Nanobody recognition of a cyanobacterial L,D-transpeptidase

The surface covered by this nanobody runs from a helix bearing two tryptophans and an aspartate, across a group of strands with a third tryptophan, to loops that offer backbone hydrogen bonds. It belongs to an L,D-transpeptidase from Cyanobacteriota.

Target sequence: MAAIATLSVGIWSAPALLHLPMAATPAQSSWISGWIDDLKNSNQRWILVDLSSQRLTAWEGNNPVYSVIISSGRAGERTPTGVFWVQARYVSSRMQGEGYDIPDVPYAMYYDGNYAIHGTYWHSSFGTPVSNGCINVAVNHAEWLYNWSSMGTAVVVRD

Starting nanobody: EVQLVESGGGLVQPGGSLRLSCAASGRTDGITFTGWFRQAPGKGRELVASINVGSDRTYYPDSVEGRFTISRDNAKRMVYLQMNSLRAEDTAVYYCAAVRSTTRGINSVYWGQGTQVTVSS

This is the structural model for those sequences.
Amino acid sequence: MAAIATLSVGIWSAPALLHLPMAATPAQSSWISGWIDDLKNSNQRWILVDLSSQRLTAWEGNNPVYSVIISSGRAGERTPTGVFWVQARYVSSRMQGEGYDIPDVPYAMYYDGNYAIHGTYWHSSFGTPVSNGCINVAVNHAEWLYNWSSMGTAVVVRD
Amino acid sequence: EVQLVESGGGLVQPGGSLRLSCAASGRTDGITFTGWFRQAPGKGRELVASINVGSDRTYYPDSVEGRFTISRDNAKRMVYLQMNSLRAEDTAVYYCAAVRSTTRGINSVYWGQGTQVTVSS
Repeated sequence: MAAIATLSVGIWSAPALLHLPMAATPAQSSWISGWIDDLKNSNQRWILVDLSSQRLTAWEGNNPVYSVIISSGRAGERTPTGVFWVQARYVSSRMQGEGYDIPDVPYAMYYDGNYAIHGTYWHSSFGTPVSNGCINVAVNHAEWLYNWSSMGTAVVVRD
Repeated sequence: EVQLVESGGGLVQPGGSLRLSCAASGRTDGITFTGWFRQAPGKGRELVASINVGSDRTYYPDSVEGRFTISRDNAKRMVYLQMNSLRAEDTAVYYCAAVRSTTRGINSVYWGQGTQVTVSS
């Protein structure tokens, strides 16, 4: 039992030699990353929303096919992270809540409760989180996403 | 044409437990995800648990994590939702859902008729 061999292995990283994979896998972060890997290993169409970069990417398996800058929820109205699916789709939708009532919202794709990806004609602050929690995209991009997606298209929202 | 039938809903006191079941039949080939959603009056339908059929990876929103557990029995074509430590705000109609994908990755969603869960003293 050589102390030198132990030093080579044990000292550099117990239990994390630096050649090991990422050490930081918090439970919530691990769930989302694992779901992304599953989707990339499938043939499905799915959507990744990255809140930190304010970017939405449409994927077909592991092939990114469309990428746009979005506006998510502002401070105090943060868009929730998670793994969701498109469960309702409307070419035109009225969106109401505390402090807003917006008619004829185009190309709305609801994925969880009242949260949706939709076209946004009332502002152009894409790249800045200014919404009431929904994922705002420019109307022409919302139309593309709407026509490309379907009921059950996965929507992954991450930080 | 996937048919989903939920059962196991009912009236339960706060802190209690219920187990929901979902039986799938019909064309179940190509199902990629299954999950449970709930809808309270006047609210949108929200996800409470999902499972990837291929990997058995699960997801729960913060509102139910630690209290709800999704599982499935592939041989019996069953999906389950174990609900523990129930609260009044868990009162809703619970729906089983399945997502079926074509070889081109275009998805369809199928829903059960729903089962009522009421948490009340």

Numbering is sequential along each chain, with no antibody scheme. The binder's CDR2 lies against the helix at target Trp35 and Asp38, its CDR1 and framework meet target Trp85, and CDR3 follows target Asn43 to Arg45 and Ser150 to Gly152. All structures and changes in binding described here are computed, and none is measured. Edits always refer to the binder.

1. N52L replaces an asparagine resting on target Trp35 and Asp38, and R104G removes an arginine that grazes target Asn43 and Arg45. The candidate scores below the starting design. Leu52 keeps both contacts, but hydrogen bonds to target Thr81 and Asp112 disappear elsewhere. Leucine may be a poor neighbour for a carboxylate, or glycine may loosen CDR3.

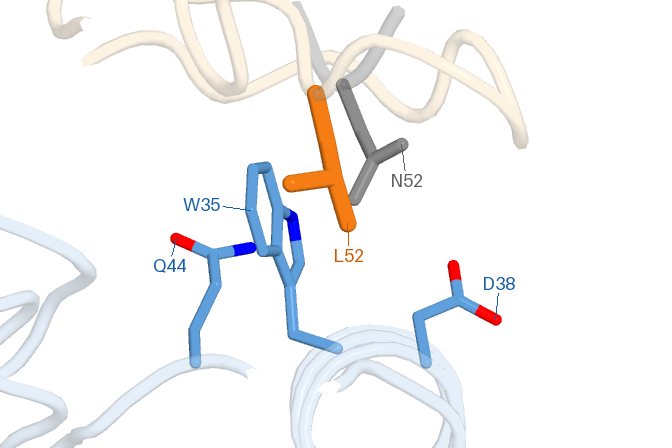
N52L near target Trp35, Asp38 and Gln44, with the old side chain gray, the new one orange and target residues blue. Each close-up shows one of several predicted models, with close polar atoms joined by dashes; the text follows the consensus of the predictions, so the two can differ.

2. S55G removes a hydroxyl that bonds to target Asp38, while S101T enlarges a residue at the edge of target Asn43 and Gln44. A much weaker binder is expected. Thr101 settles against Gln44, and Gly55 has no lasting contact. Binder Asn52 takes over the bond to Asp38, so the contacts alone do not explain so large a loss.

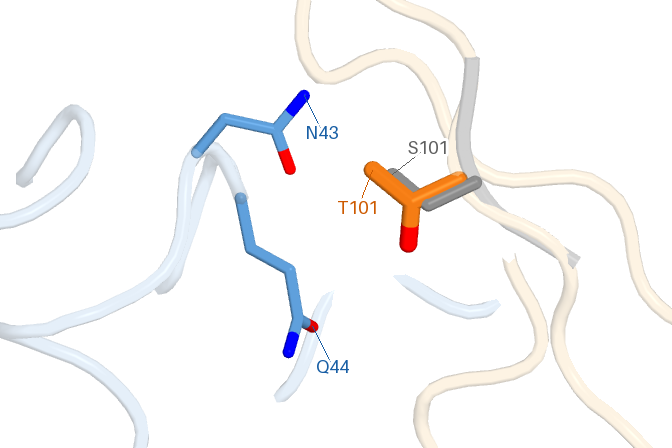
S101T beside target Asn43 and Gln44.

3. V99F, T103H, N107T and V109G all fall in CDR3. Binder Val99 sits on target Trp85 and Gly152, Thr103 bonds through its backbone to Asn43, and Val109 touches Met151. Binder Asn107 hydrogen-bonds to target Gln44, Ser150 and Gly152. The set is predicted to destabilize the complex severely. No reliable binding mode emerges; crowding by phenylalanine and loss of the asparagine amide are both plausible causes.

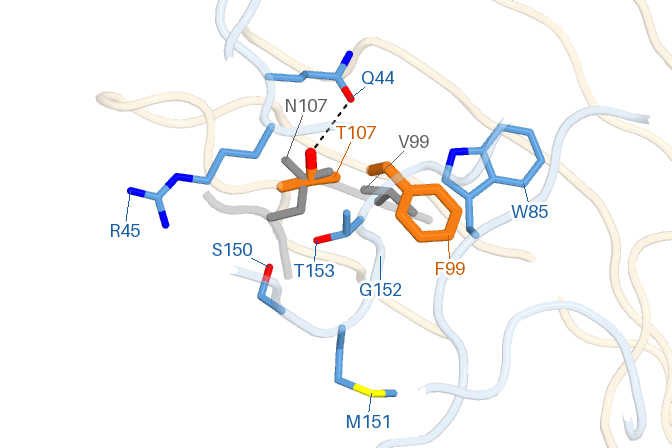
N107T and V99F among target Gln44, Trp85, Ser150 and Gly152.

4. T103Q, N107I and V109L revisit three of those positions, joined by I106E, which replaces an isoleucine lying against target Arg45. This candidate scores far below the starting design. Gln103 keeps its backbone bond and Leu109 gains contacts, but Glu106 forms no steady salt bridge with Arg45. Ile107 retains none of the asparagine's hydrogen bonds, and binder Gly105 loses its backbone pairing with Arg45. Nonpolar contact apparently cannot replace this network.

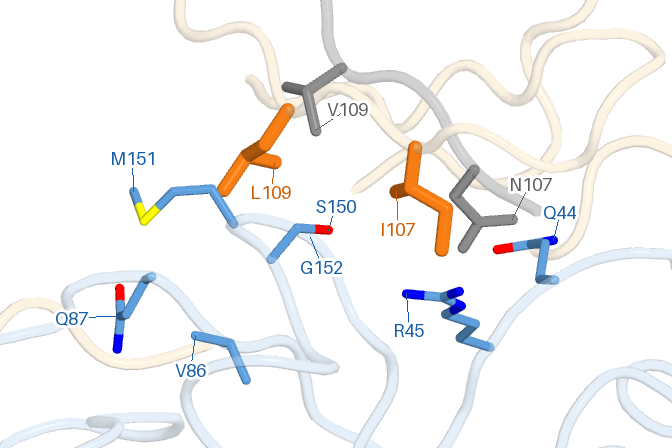
N107I and V109L with target Gln44, Gln87, Met151 and Gly152.

5. F33I shrinks a ring that contacts target Trp35, Leu39, Gln44 and Trp85, and N107L replaces the amide bridging target Gln44 and Gly152. Together they are predicted to impair binding greatly. Ile33 still reaches both tryptophans. Leu107 merely leans on Gly152, and the backbone bonds of binder Thr103 and Gly105 vanish. Leucine resembles asparagine in size, which suggests that polarity matters here, although the edit is not tested alone.

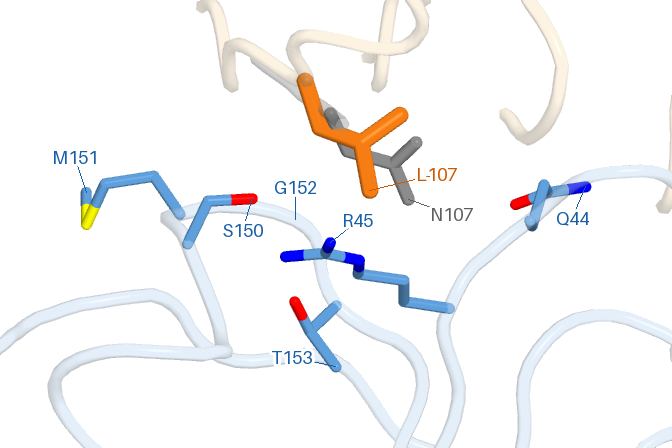
N107L among target Gln44, Arg45, Ser150 and Gly152.

6. I106K puts a positive charge where the binder touches target Arg45, and N107P alters the adjacent hydrogen-bonding asparagine. The pair is predicted to be highly damaging, and the nanobody cannot be placed with confidence. Lysine may be repelled by the arginine, while proline has no side-chain amide and restricts the backbone.

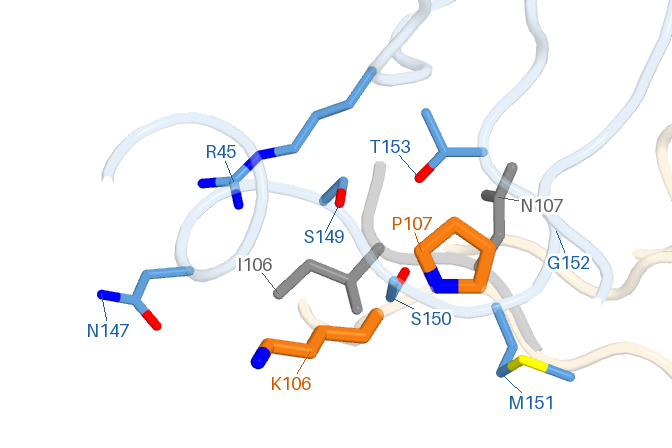
N107P and I106K near target Arg45 and Ser150 to Thr153.

7. T103L and G105H change residues whose backbones bond to target Asn43 and Arg45; I106S and V109E make polar the side chains resting on target Arg45 and Met151. The result is expected to be a far weaker binder. The model gives no dependable pose, so any reason is tentative: histidine may not fit the glycine's place, and two nonpolar contacts are probably sacrificed.

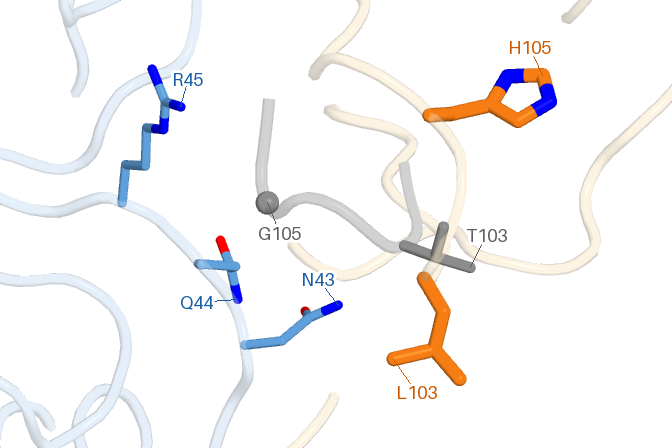
T103L and G105H, laid onto the earlier pose, beside target Asn43, Gln44 and Arg45.

8. S55I replaces the serine bonded to target Asp38, and T102E replaces a threonine whose backbone bonds to target Asn43. The prediction is a sharply destabilized complex, again of uncertain geometry. Isoleucine offers a carboxylate no partner, which may contribute, but the glutamate's share is unknown.

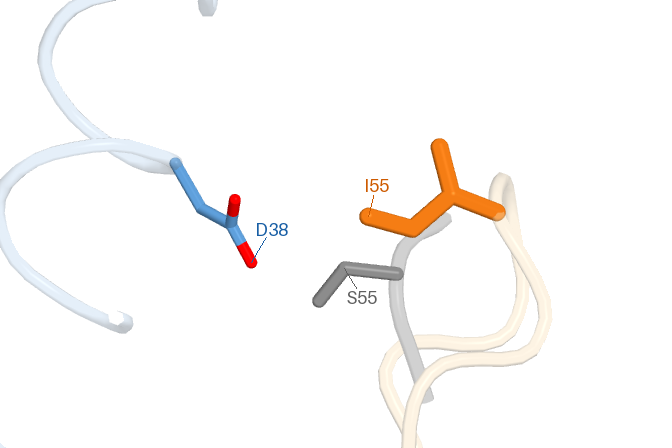
S55I next to target Asp38.

9. T102Y and G105N enlarge two residues with backbone bonds to target Asn43 and Arg45, respectively. They are predicted to impair binding. Tyr102 loses steady contact, and Asn105 touches Arg45 without the backbone pairing. Binder Thr103 and Asn107 lose hydrogen bonds too, suggesting that the loop shifts as a unit.

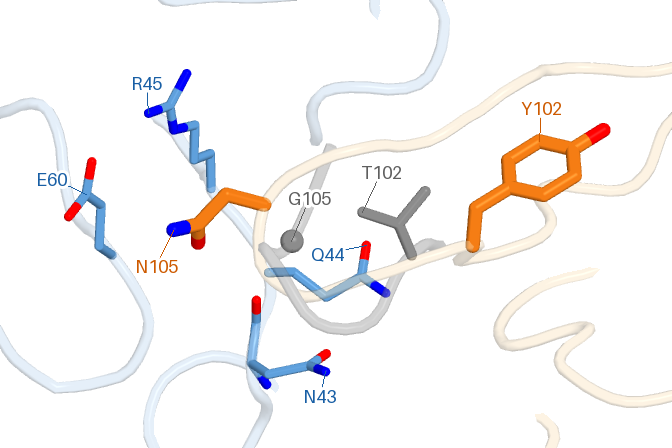
G105N and T102Y near target Asn43, Gln44, Arg45 and Glu60.

10. R57G removes an arginine that lies across target Gly34 and Trp35 and forms a salt bridge with Asp38. V99A, R104S and I106A trim side chains near target Trp85, Asn43 and Arg45. The candidate scores well below the starting design by a wide margin and has no trustworthy pose. The salt bridge is an obvious suspect, though all four edits take material from the interface.

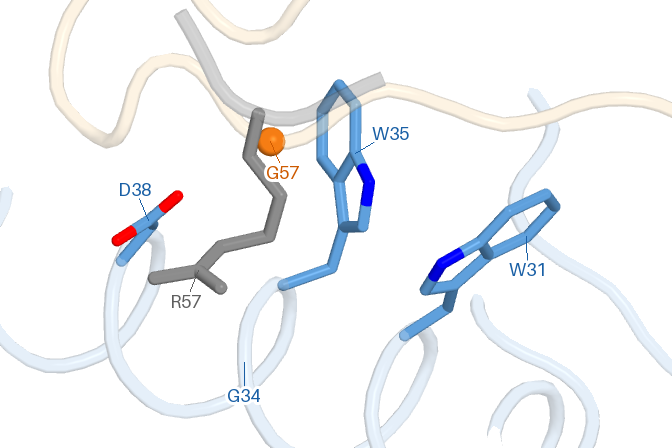
R57G, laid onto the earlier pose, with target Trp31, Gly34, Trp35 and Asp38.

11. T58S and T102S each remove a methyl group from a threonine whose backbone bonds to the target, at Trp35 and Asn43 respectively. A weaker binder is expected. Ser58 keeps its bond, whereas Ser102 only brushes Asn43. Serine at 102 may hold the loop less firmly in its bonding position.

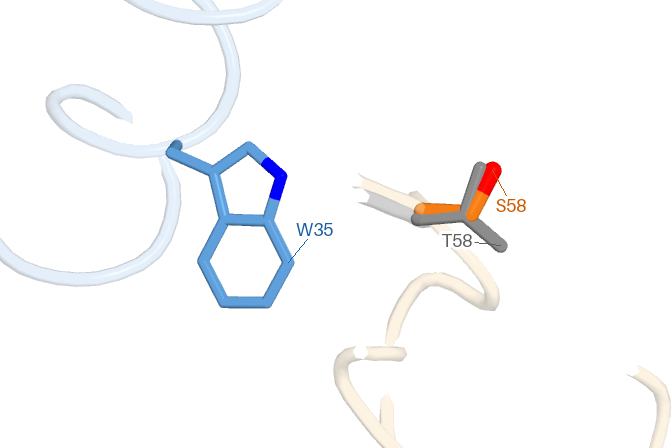
T58S beside target Trp35.

12. S55Y enlarges the serine facing target Asp38. Y59R replaces a tyrosine that covers target Trp35, Gly82 and Val83 and bonds to the backbone of Thr81. These edits are predicted to be very damaging. Arg59 forms a salt bridge with Asp38, but the pose shifts, Tyr55 hardly engages, and CDR1 loses target Leu39 and Gln44. The new ion pair may come at the cost of the overall fit.

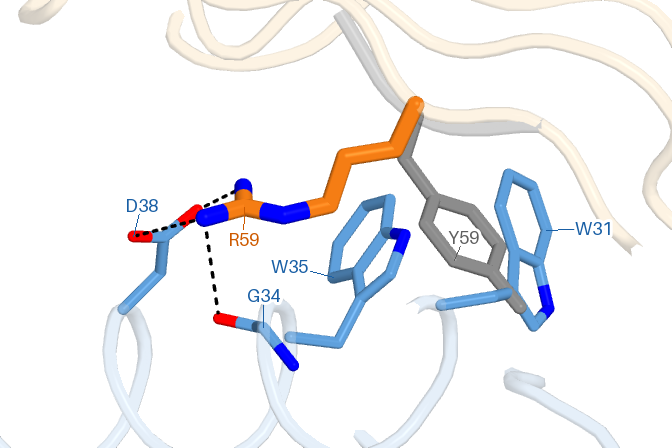
Y59R with target Trp31, Gly34, Trp35 and Asp38, the old binder laid onto the new pose.

13. N52S, T58I and Y59N alter three CDR2 residues that contact target Trp35, and S108N changes one that skims target Met151. The combination is predicted to be tolerated, scoring about level with the starting design, which remains the best design so far. Ile58 loses its contact, and binder Phe33 loses several. Asn59 bonds to the backbone of target Val83 and Asn108 pairs backbones with Met151, gains that may offset the losses.

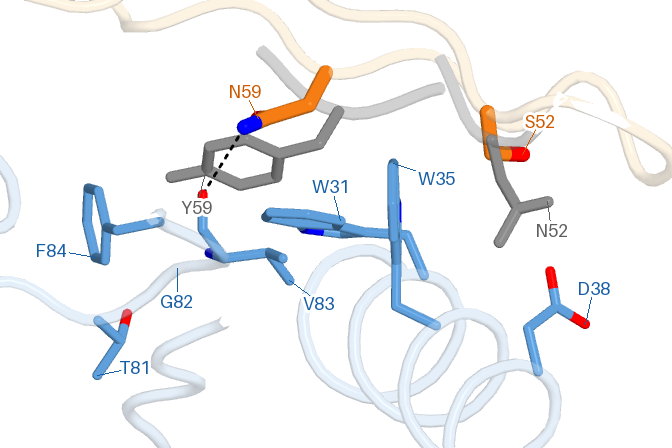
Y59N and N52S among target Trp31, Trp35, Asp38 and Val83.

14. T32V exchanges a hydroxyl for a methyl against target Gln44, and T102D introduces an acid at the residue backbone-bonded to target Asn43. The pair is predicted to improve binding, and both edits are carried forward in the best design so far. Both contacts persist, while binder Tyr59 replaces Glu65 against target Trp31. The contacts leave the gain largely unexplained; aspartate may support the loop's shape better than serine, tyrosine or glutamate.

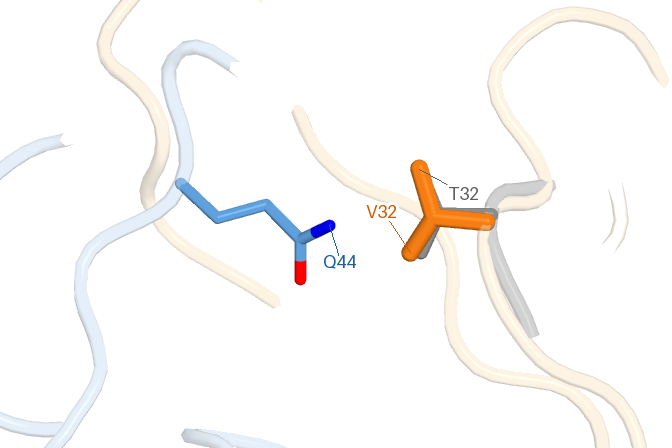
T32V beside target Gln44.

15. D29F changes a residue with no lasting target contact, and F33T shrinks the ring now lying on target Trp35, Leu39 and Trp85. S55R and T103S replace residues bonded to target Asp38 and Asn43. The candidate scores above the best design so far, and all four edits are kept. Phe29 stays clear of the target, Thr33 retains both tryptophans, and Ser103 keeps its backbone bond. Arg55 lies against Asp38 without a salt bridge, while binder Asn52 gains a bond to Asp38, Ser50 reaches Trp35, and framework Arg45 adds a bond to target Gln87. Positive charge near the aspartate may help, but no edit can be credited alone.

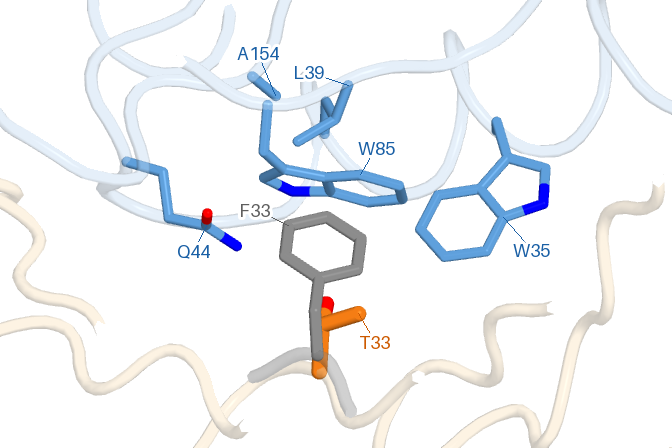
F33T among target Trp35, Leu39, Gln44, Trp85 and Ala154.

The best design overall carries D29F, T32V, F33T, S55R, T102D and T103S. It has a confidently modelled interface and is expected to be a much stronger binder than the starting design.

Final nanobody: EVQLVESGGGLVQPGGSLRLSCAASGRTFGIVTTGWFRQAPGKGRELVASINVGRDRTYYPDSVEGRFTISRDNAKRMVYLQMNSLRAEDTAVYYCAAVRSDSRGINSVYWGQGTQVTVSS

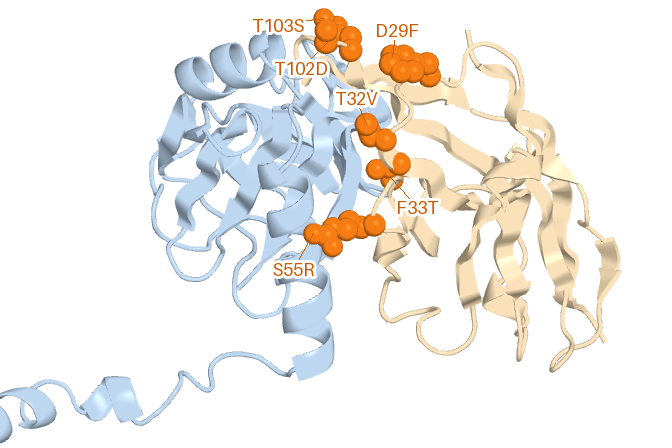
The final complex, with the target pale blue, the binder pale orange and the side chains that differ from the start as orange spheres.

The predictions favor a binder that preserves the hydrogen bonds of CDR3, although every inference rests on combined edits. That means asparagine at 107 for target Gln44, Ser150 and Gly152, glycine at 105 and isoleucine at 106 along target Arg45, and aspartate at 102 with a small hydroxyl side chain at 103 beside target Asn43. Valines at 99 and 109 cover target Trp85 and Met151, and the unchanged framework holds target Gln87, Asp112 and Gly113.

On the helix, the predictions favor polar and positive partners for target Asp38: binder Asn52, Arg55 and Arg57. Tyrosine at 59 covers target Trp31 and Trp35, while compact valine and threonine suffice at 32 and 33. They disfavor replacing binder Asn107, enlarging Gly105, charging or shortening position 106, and placing glycine, isoleucine or tyrosine at 55. An added salt bridge is also best avoided if it displaces the rest of the interface.